Interviewer: What surface of the target does the binder cover?

Designer: A mostly helical patch on an archaeal GTP-dependent dephospho-CoA kinase, where exposed leucines lie among a histidine and several charged residues.

Interviewer: The target sequence is: MISETLREELKKPFGKICNTHEMLLEARAAKGLVVSVGDRCTYDLLRGKVHPHVCIFDFRCMREPIGKGMQDFLEQARSTIRAVKNPAGEITEELRSAVQHALSKEEGTILIEGEDDLASLLVMAQAQFGTLLIYGQPSQGAVLVKIDAQKREKALALLEQIK

The starting binder is: SETVNLKKPKTEKERRALAIFERAYRQEKLEPSLEDDVDIKAMFSENGEEAIVMAIPKGKDEDEAYNFIVDFNKGEAERIFQ

Structure prediction before any mutation:
């Protein structure tokens, strides 16, 4: 379970808030890995002809109008797809392992059955420095995080508070 | 990043972006013609290698714009969000 104090920390953006065009230009200019977390930002990247190396999003988006478009893009890109269970307020070993594997292969799509919002912390904790993490901020575009030692340290500290 | 008005380009880079974009727009055979009332806005990448150009026809908003990525090294543009 996540404490109220931790919930408040998780609401704060870990990086720069960008609109869709800023996100696309930054992602296209990235020199390292690009990882997306969340269905909307992933879909916007794909429609803007940016294919993140690793995509992580909630399985439930497949029942929404963007789900068909998303599936079509992923099939055409021939992405390796893995489904993972992650109940709300938890970070399962299944999710930790899937994220580690996708990052090490620099390729993959992880479909989460459950909650995907904590996956960004795993990426910050595990990804090579210089990785560009992009995750959705509802109604405000995307948050862009260039992972470095400070971001890693913050993510690890927050992860220790999640049981 | 700041959006600039490409209907009144002020730099060599802006004039080049407009030229590359106009050729791609016409190749797509889009309506309305660029000579009609179409707003043209651009956002340039910090490294100077690319720009996103929006063509917004009169009476439309940014959600209905035609979007292109301009590649300055290739001198080409590609339509996105089709």
């Amino acid at each position: 379970m996540i404490s109220e104090t931790l919930r408040e920390e998780l609401k704060k953006p870990f990086g720069k808030i960008c609109n869709t065009h800023e996100m696309l230009l930054e992602a296209r200019a990235a020199k390292g890995l690009v990882v997306s977390v969340g269905d909307r930002c992933t879909y916007d990247l794909l429609r803007g002809k940016v294919h993140p190396h690793v995509c992580i999003f909630d399985f439930r988006c497949m029942r929404e109008p963007i789900g068909k478009g998303m599936q079509d893009f992923l099939e055409q890109a021939r992405s390796t797809i893995r489904a993972v269970k992650n109940p709300a307020g938890e970070i399962t070993e299944e999710l930790r392992s899937a994220v580690q594997h996708a990052l090490s292969k620099e390729e993959g799509t992880i479909l989460i059955e459950g909650e995907d919002d904590l996956a960004s912390l795993l990426v910050m904790a595990q990804a090579q420095f210089g990785t560009l993490l992009i995750y959705g901020q509802p109604s405000q575009g995307a948050v862009l995080v260039k992972i470095d030692a400070q971001k890693r340290e913050k993510a690890l500290a927050l992860l220790e508070q999640i049981k | 990043s700041e959006t600039v008005n490409l209907k009144k380009p002020k730099t060599e880079k802006e004039r080049r972006a407009l030229a590359i974009f106009e050729r791609a727009y016409r190749q797509e055979k889009l309506e309305p013609s660029l000579e009609d009332d179409v707003d043209i806005k651009a956002m340039f990448s910090e490294n100077g290698e690319e720009a996103i150009v929006m063509a917004i026809p009169k009476g439309k908003d940014e959600d209905e714009a035609y979007n292109f990525i301009v590649d300055f090294n290739k001198g080409e543009a590609e339509r996105i969000f089709q």

How do they meet?

Designer: Binder strand residues M43, I52 and M54 cover the target's H21, with I52 also reaching L24 and L25. Binder loop residues I80 and F81 sit by the target's G48. Nothing here is measured: structures and effects alike come from computer prediction. Each round mutates the reference, the best binder so far.

Interviewer: What would you expect from F81L?

Designer: Much stronger binding, probably. Leucine keeps phenylalanine's contacts with the target's T20, L24 and R47, including the backbone hydrogen bonds to R47, but leaves G48. A smaller hydrophobic side chain may fit more comfortably, though the contacts don't explain so large a gain. This becomes the reference.

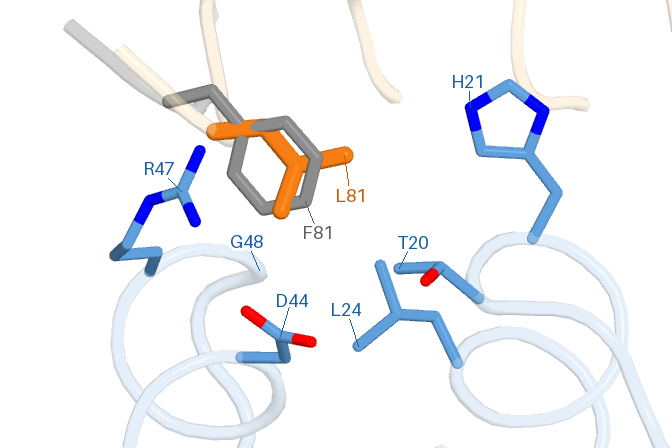
F81L near the target's T20, L24 and R47, with the old side chain gray, the new one orange and target residues blue. In every panel, a dashed line is a polar contact in that particular model; the text follows the consensus of the predictions, so the two can differ.

Interviewer: Is binding lost with E50R+I80P?

Designer: Yes, predicted binding declines sharply, and no reliable complex emerges. Arginine puts a positive charge where strand residue E50 pairs with the target's R28, while proline constrains the loop touching the target's G48 and K49. Either could be responsible.

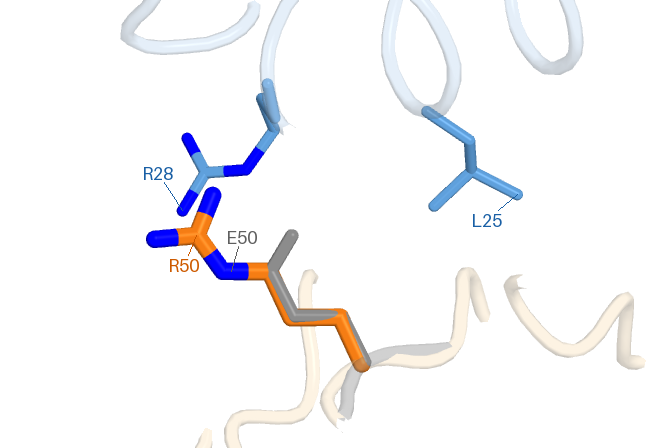
E50R, overlaid on the reference pose, beside the target's L25 and R28.

Interviewer: Say what I52Y does to the interaction.

Designer: It loosens the predicted interaction greatly, leaving the binder's placement uncertain. Isoleucine nestles against the target's H21, L24 and L25, and the larger tyrosine may not fit with its neighbours as they stand.

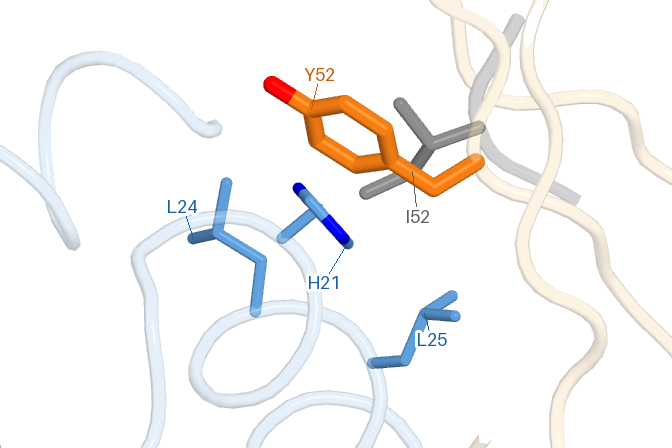
I52Y beside the target's H21, L24 and L25.

Interviewer: Would E50K+N67D help or hurt?

Designer: Hurt badly, by prediction, with no dependable docking. Lysine trades the salt bridge to the target's R28 for likely repulsion, and aspartate alters a strand residue that hydrogen-bonds to the target's H21. Their effects can't be separated.

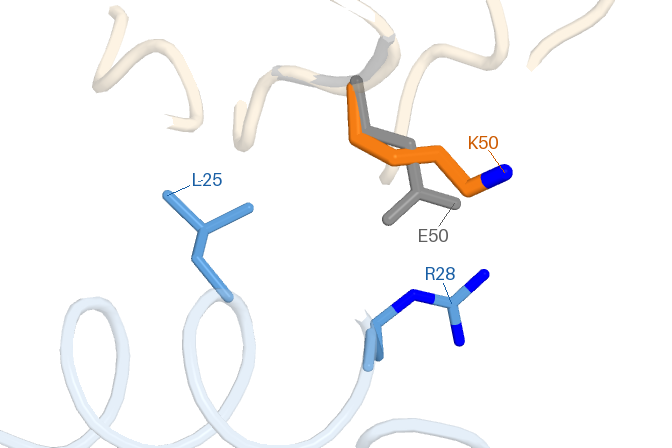
E50K, overlaid on the reference pose, near the target's L25 and R28.

Interviewer: What should we expect from F44I+I80D?

Designer: Much weaker binding, likely, and no settled arrangement. F44 only grazes the target's L25, whereas I80 rests on its G48 and K49. Losing that hydrophobic contact is a plausible cause, but changing F44 could also disturb the binder's strand.

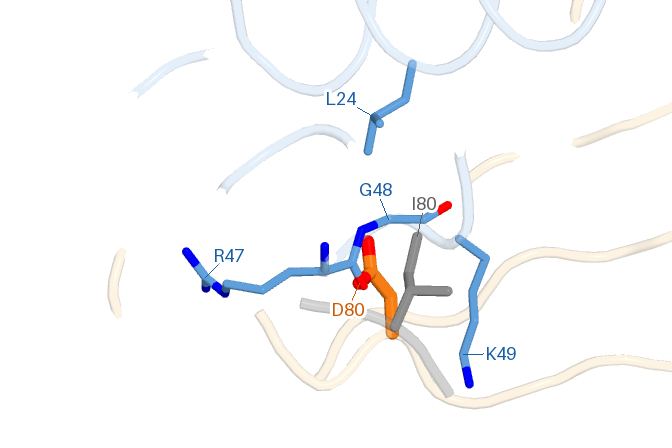
I80D, overlaid on the reference pose, near the target's G48 and K49.

Interviewer: Does I80Q+L81D cost binding?

Designer: Yes, heavily in the prediction, which cannot place the binder with confidence. Both hydrophobic loop residues turn polar, presumably a poor trade against the target's L24 and G48.

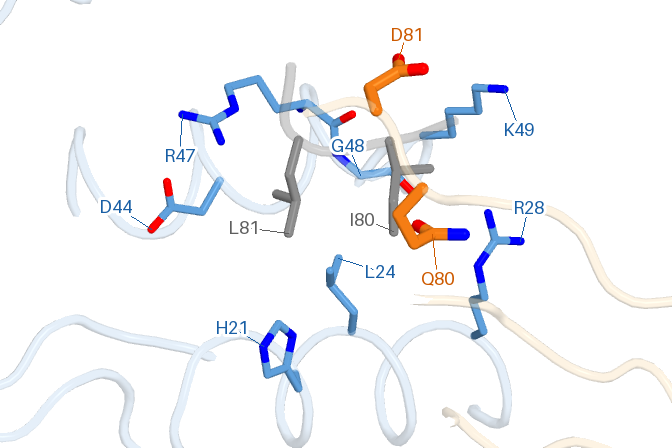
I80Q+L81D near the target's L24, R47, G48 and K49.

Interviewer: What does M54Q+L81E do to the interaction?

Designer: It loosens it severely in the model, with no trustworthy pose. Glutamine replaces the methionine against the target's H21, and glutamate brings charge beside its L24. Both changes remove greasy surface, so either may contribute.

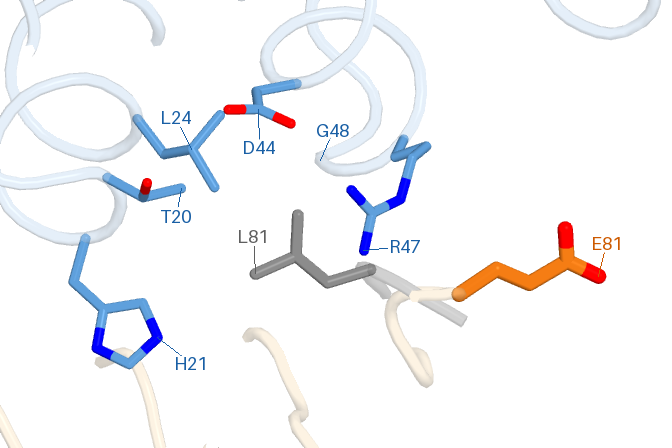
L81E, overlaid on the reference pose, near the target's T20, L24 and R47.

Interviewer: Does E50I+L81G help or hurt?

Designer: It hurts predicted binding greatly. I50 exchanges the salt bridge for packing on the target's L25, R28 and A29, and the binder's nearby loop gains contacts. But G81 merely brushes the target's R47, losing the hydrogen bonds and the hold on T20 and L24. I suspect that loss outweighs the gains.

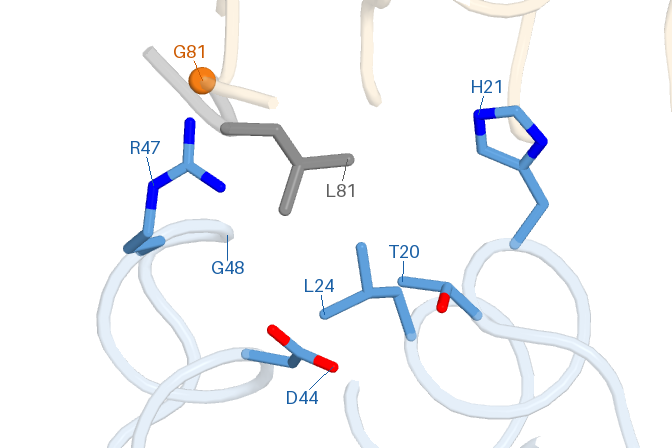
L81G near the target's T20, L24 and R47.

Interviewer: What would you expect from E2R?

Designer: Roughly unchanged predicted binding. Neither side chain at this loop position keeps steady contact with the target, which probably makes the charge reversal harmless. The reference stays.

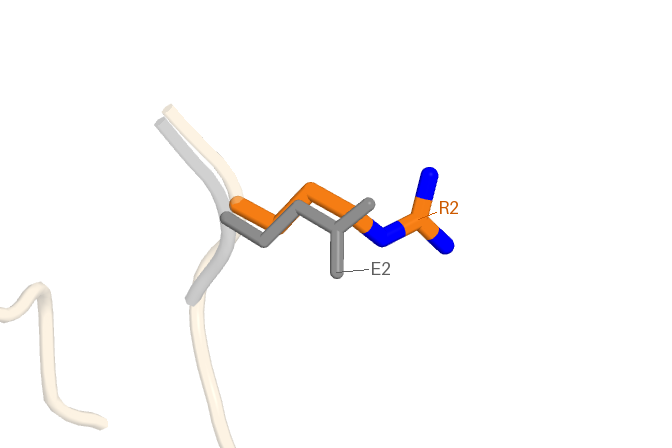
E2R, with no target residue close enough to draw.

Interviewer: Is binding lost with E49D?

Designer: No, it's predicted to be preserved, without improving. This loop residue shortens but keeps its charge, and has no lasting target contact before or after.

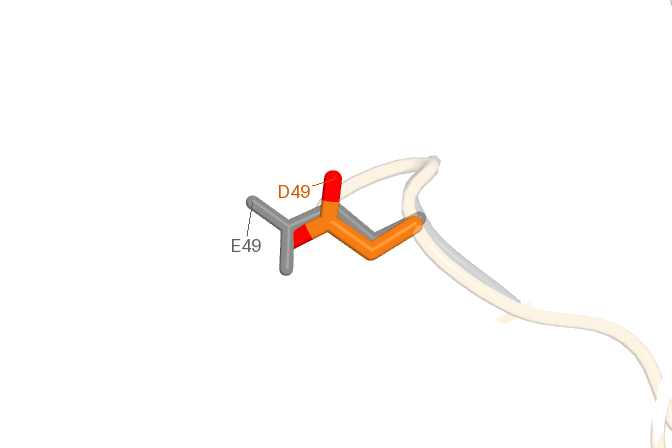
E49D, with no target residue within drawing range.

Interviewer: Say what E50K+I52V does.

Designer: It greatly loosens the modelled interaction, and the docking becomes unreliable. Lysine again faces the target's positive R28, while valine offers less surface to its H21, L24 and L25. Both could matter.

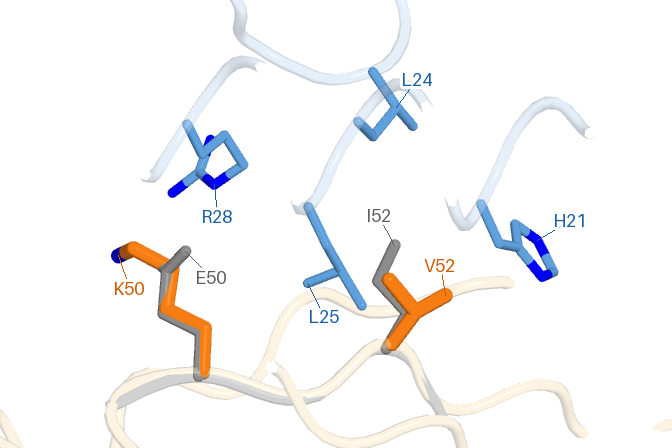
E50K+I52V, overlaid on the reference pose, near the target's H21, L24, L25 and R28.

Interviewer: Would E50Y+I52D help or hurt?

Designer: Hurt, and the predicted drop is large. Y50 lies against the target's R28 and A29 without a salt bridge. D52 hydrogen-bonds to the target's H21 and still touches L25, but leaves L24. Burying a charge beside leucine may cost more than that bond repays.

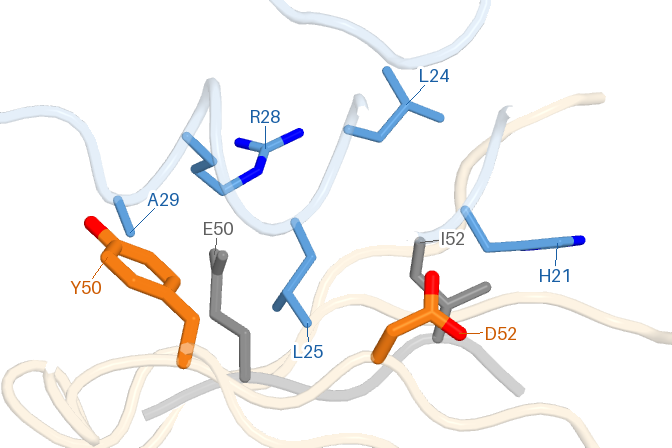
E50Y+I52D beside the target's H21, L25, R28 and A29.

Interviewer: And your expectation for L81E alone?

Designer: Much weaker binding, likely, with no convincing complex. This mutation is therefore damaging by itself. Although the target's R47 is positive, the position also faces T20 and L24 and seems to need hydrophobic packing.

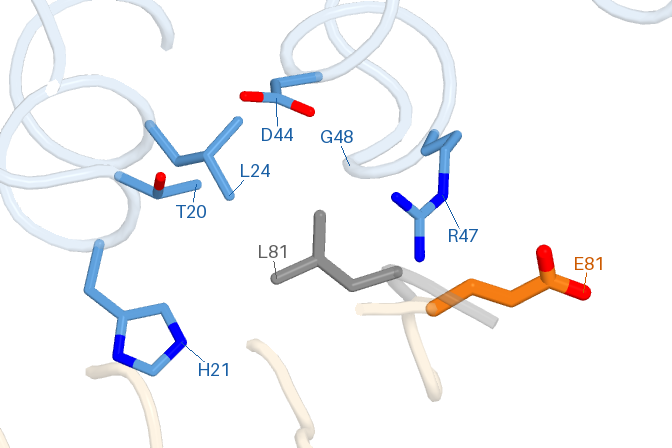
L81E beside the target's T20, L24 and R47.

Interviewer: Does F44Y lose binding?

Designer: No, predicted binding holds about level. Either ring only skims the target's L25, so the added hydroxyl apparently matters little. It isn't carried forward.

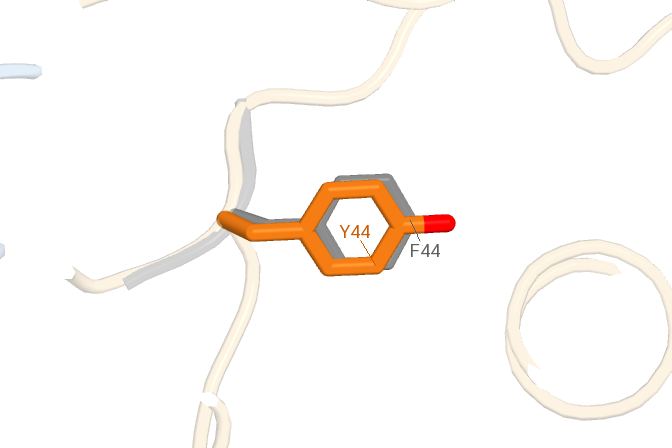
F44Y, with no target residue near enough to show.

Interviewer: What does I80V do to the interaction?

Designer: It loosens it, the model says. Valine keeps the target's G48 but no longer reaches K49, and the binder's I52 slips off the target's L24. Trimming one carbon seems to affect packing beyond the loop.

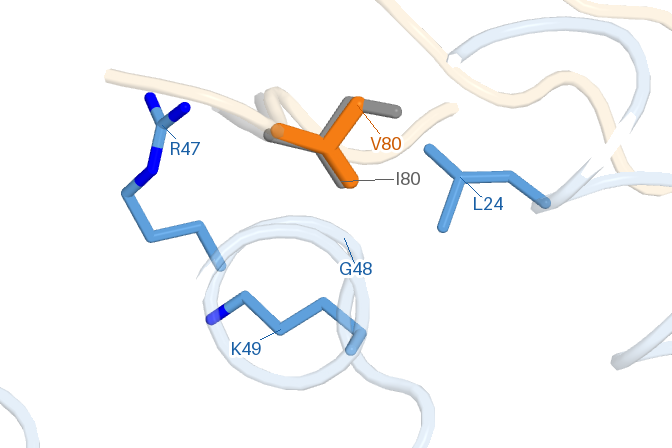
I80V near the target's L24, G48 and K49.

Interviewer: Would S45M+L81E help or hurt?

Designer: Hurt greatly, with no credible pose predicted. Loop residue S45 hardly meets the target's L25, and methionine there doesn't rescue L81E, which alone could account for the decline.

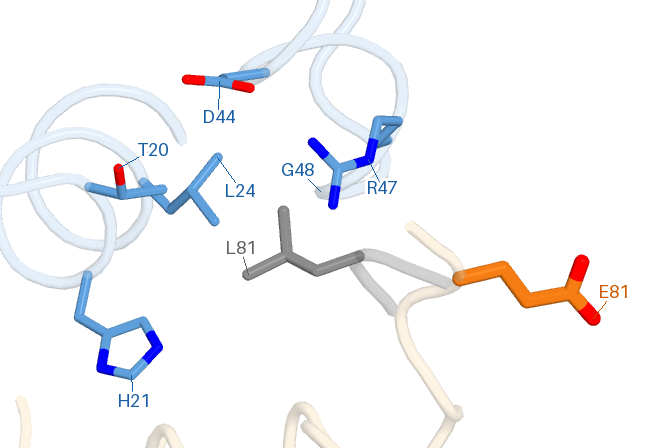
L81E, overlaid on the reference pose, by the target's T20, L24 and R47.

Interviewer: What would you expect from E50M+I52Y?

Designer: Stronger binding, probably. M50 gives up the salt bridge and lies along the target's R28 and A29, while Y52 covers H21 and L25 but not L24. The binder's S45 takes over from M43 on the target's L25, and its E46 and N47 gain hydrogen bonds at the target's E26 and A29. Binder residues M54 and N67 leave H21.

Since I52Y alone fares badly, flexible methionine may allow a seating that accommodates the ring. Similar loop contacts appear with E50Y+I52D, so they aren't sufficient. This pair joins F81L in the reference.

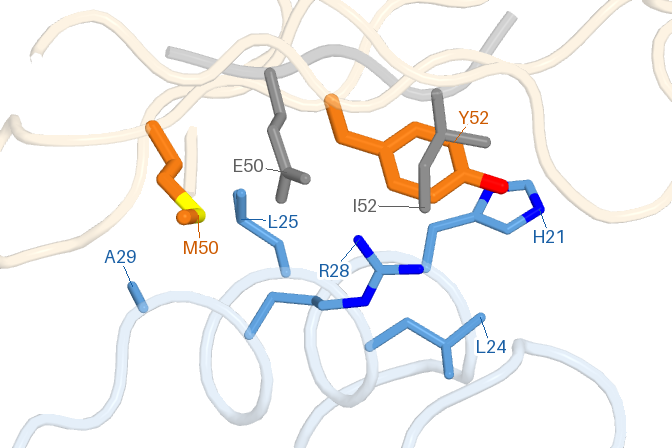
E50M+I52Y against the target's H21, L25, R28 and A29.

Interviewer: Is binding lost with E2R+I80Y?

Designer: Yes, predicted binding falls steeply. I80 now only lightly touches the target's L24, R28 and G48. Y80 presses on L24 and G48, and the binder's Y52 gains a hydrogen bond to the target's H21, so the contacts don't explain the fall. R2 stays clear of the target and is neutral on the earlier reference, which casts suspicion on Y80.

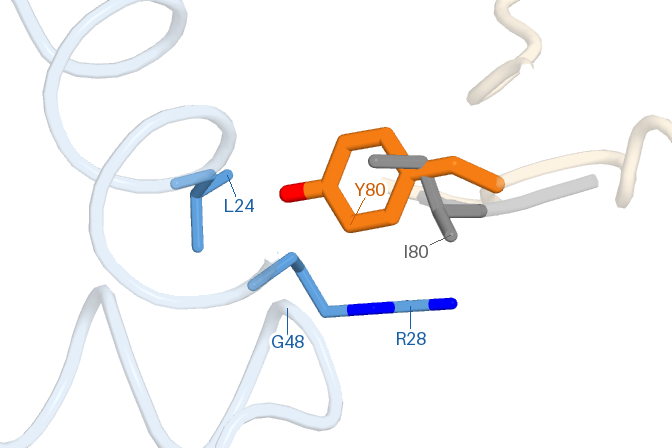
I80Y near the target's L24, R28 and G48.

Interviewer: Which design comes out best?

Designer: The one with E50M+I52Y+F81L, predicted to bind far better than the start, through a confidently modelled interface. Its sequence is: SETVNLKKPKTEKERRALAIFERAYRQEKLEPSLEDDVDIKAMFSENGEMAYVMAIPKGKDEDEAYNFIVDFNKGEAERILQ

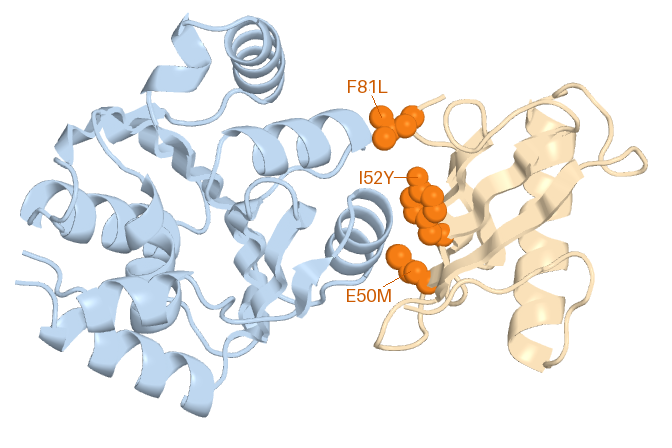
The final complex, with the target pale blue, the binder pale orange and side chains that differ from the start as orange spheres.

Interviewer: So what does this target want from a binder?

Designer: The predictions favor hydrophobic cover with polar contacts around it. Binder position 81 does best with leucine, finally resting on the target's R47 and G48, and isoleucine is the best residue tried at 80. Methionine at 50 and tyrosine at 52 work as a pair, covering the target's H21, L25, R28 and A29. Around them, the binder's E46 and N47 supply hydrogen bonds, and its E49 and E78 form salt bridges with the target's K31 and R28 respectively.

The predictions argue against glutamate at 81, valine at 80, and tyrosine at 52 while 50 remains glutamate. Positive charge at 50, aspartate at 52, polar residues, proline or tyrosine at 80, and aspartate or glycine at 81 also look unfavorable, though each appears only alongside another mutation.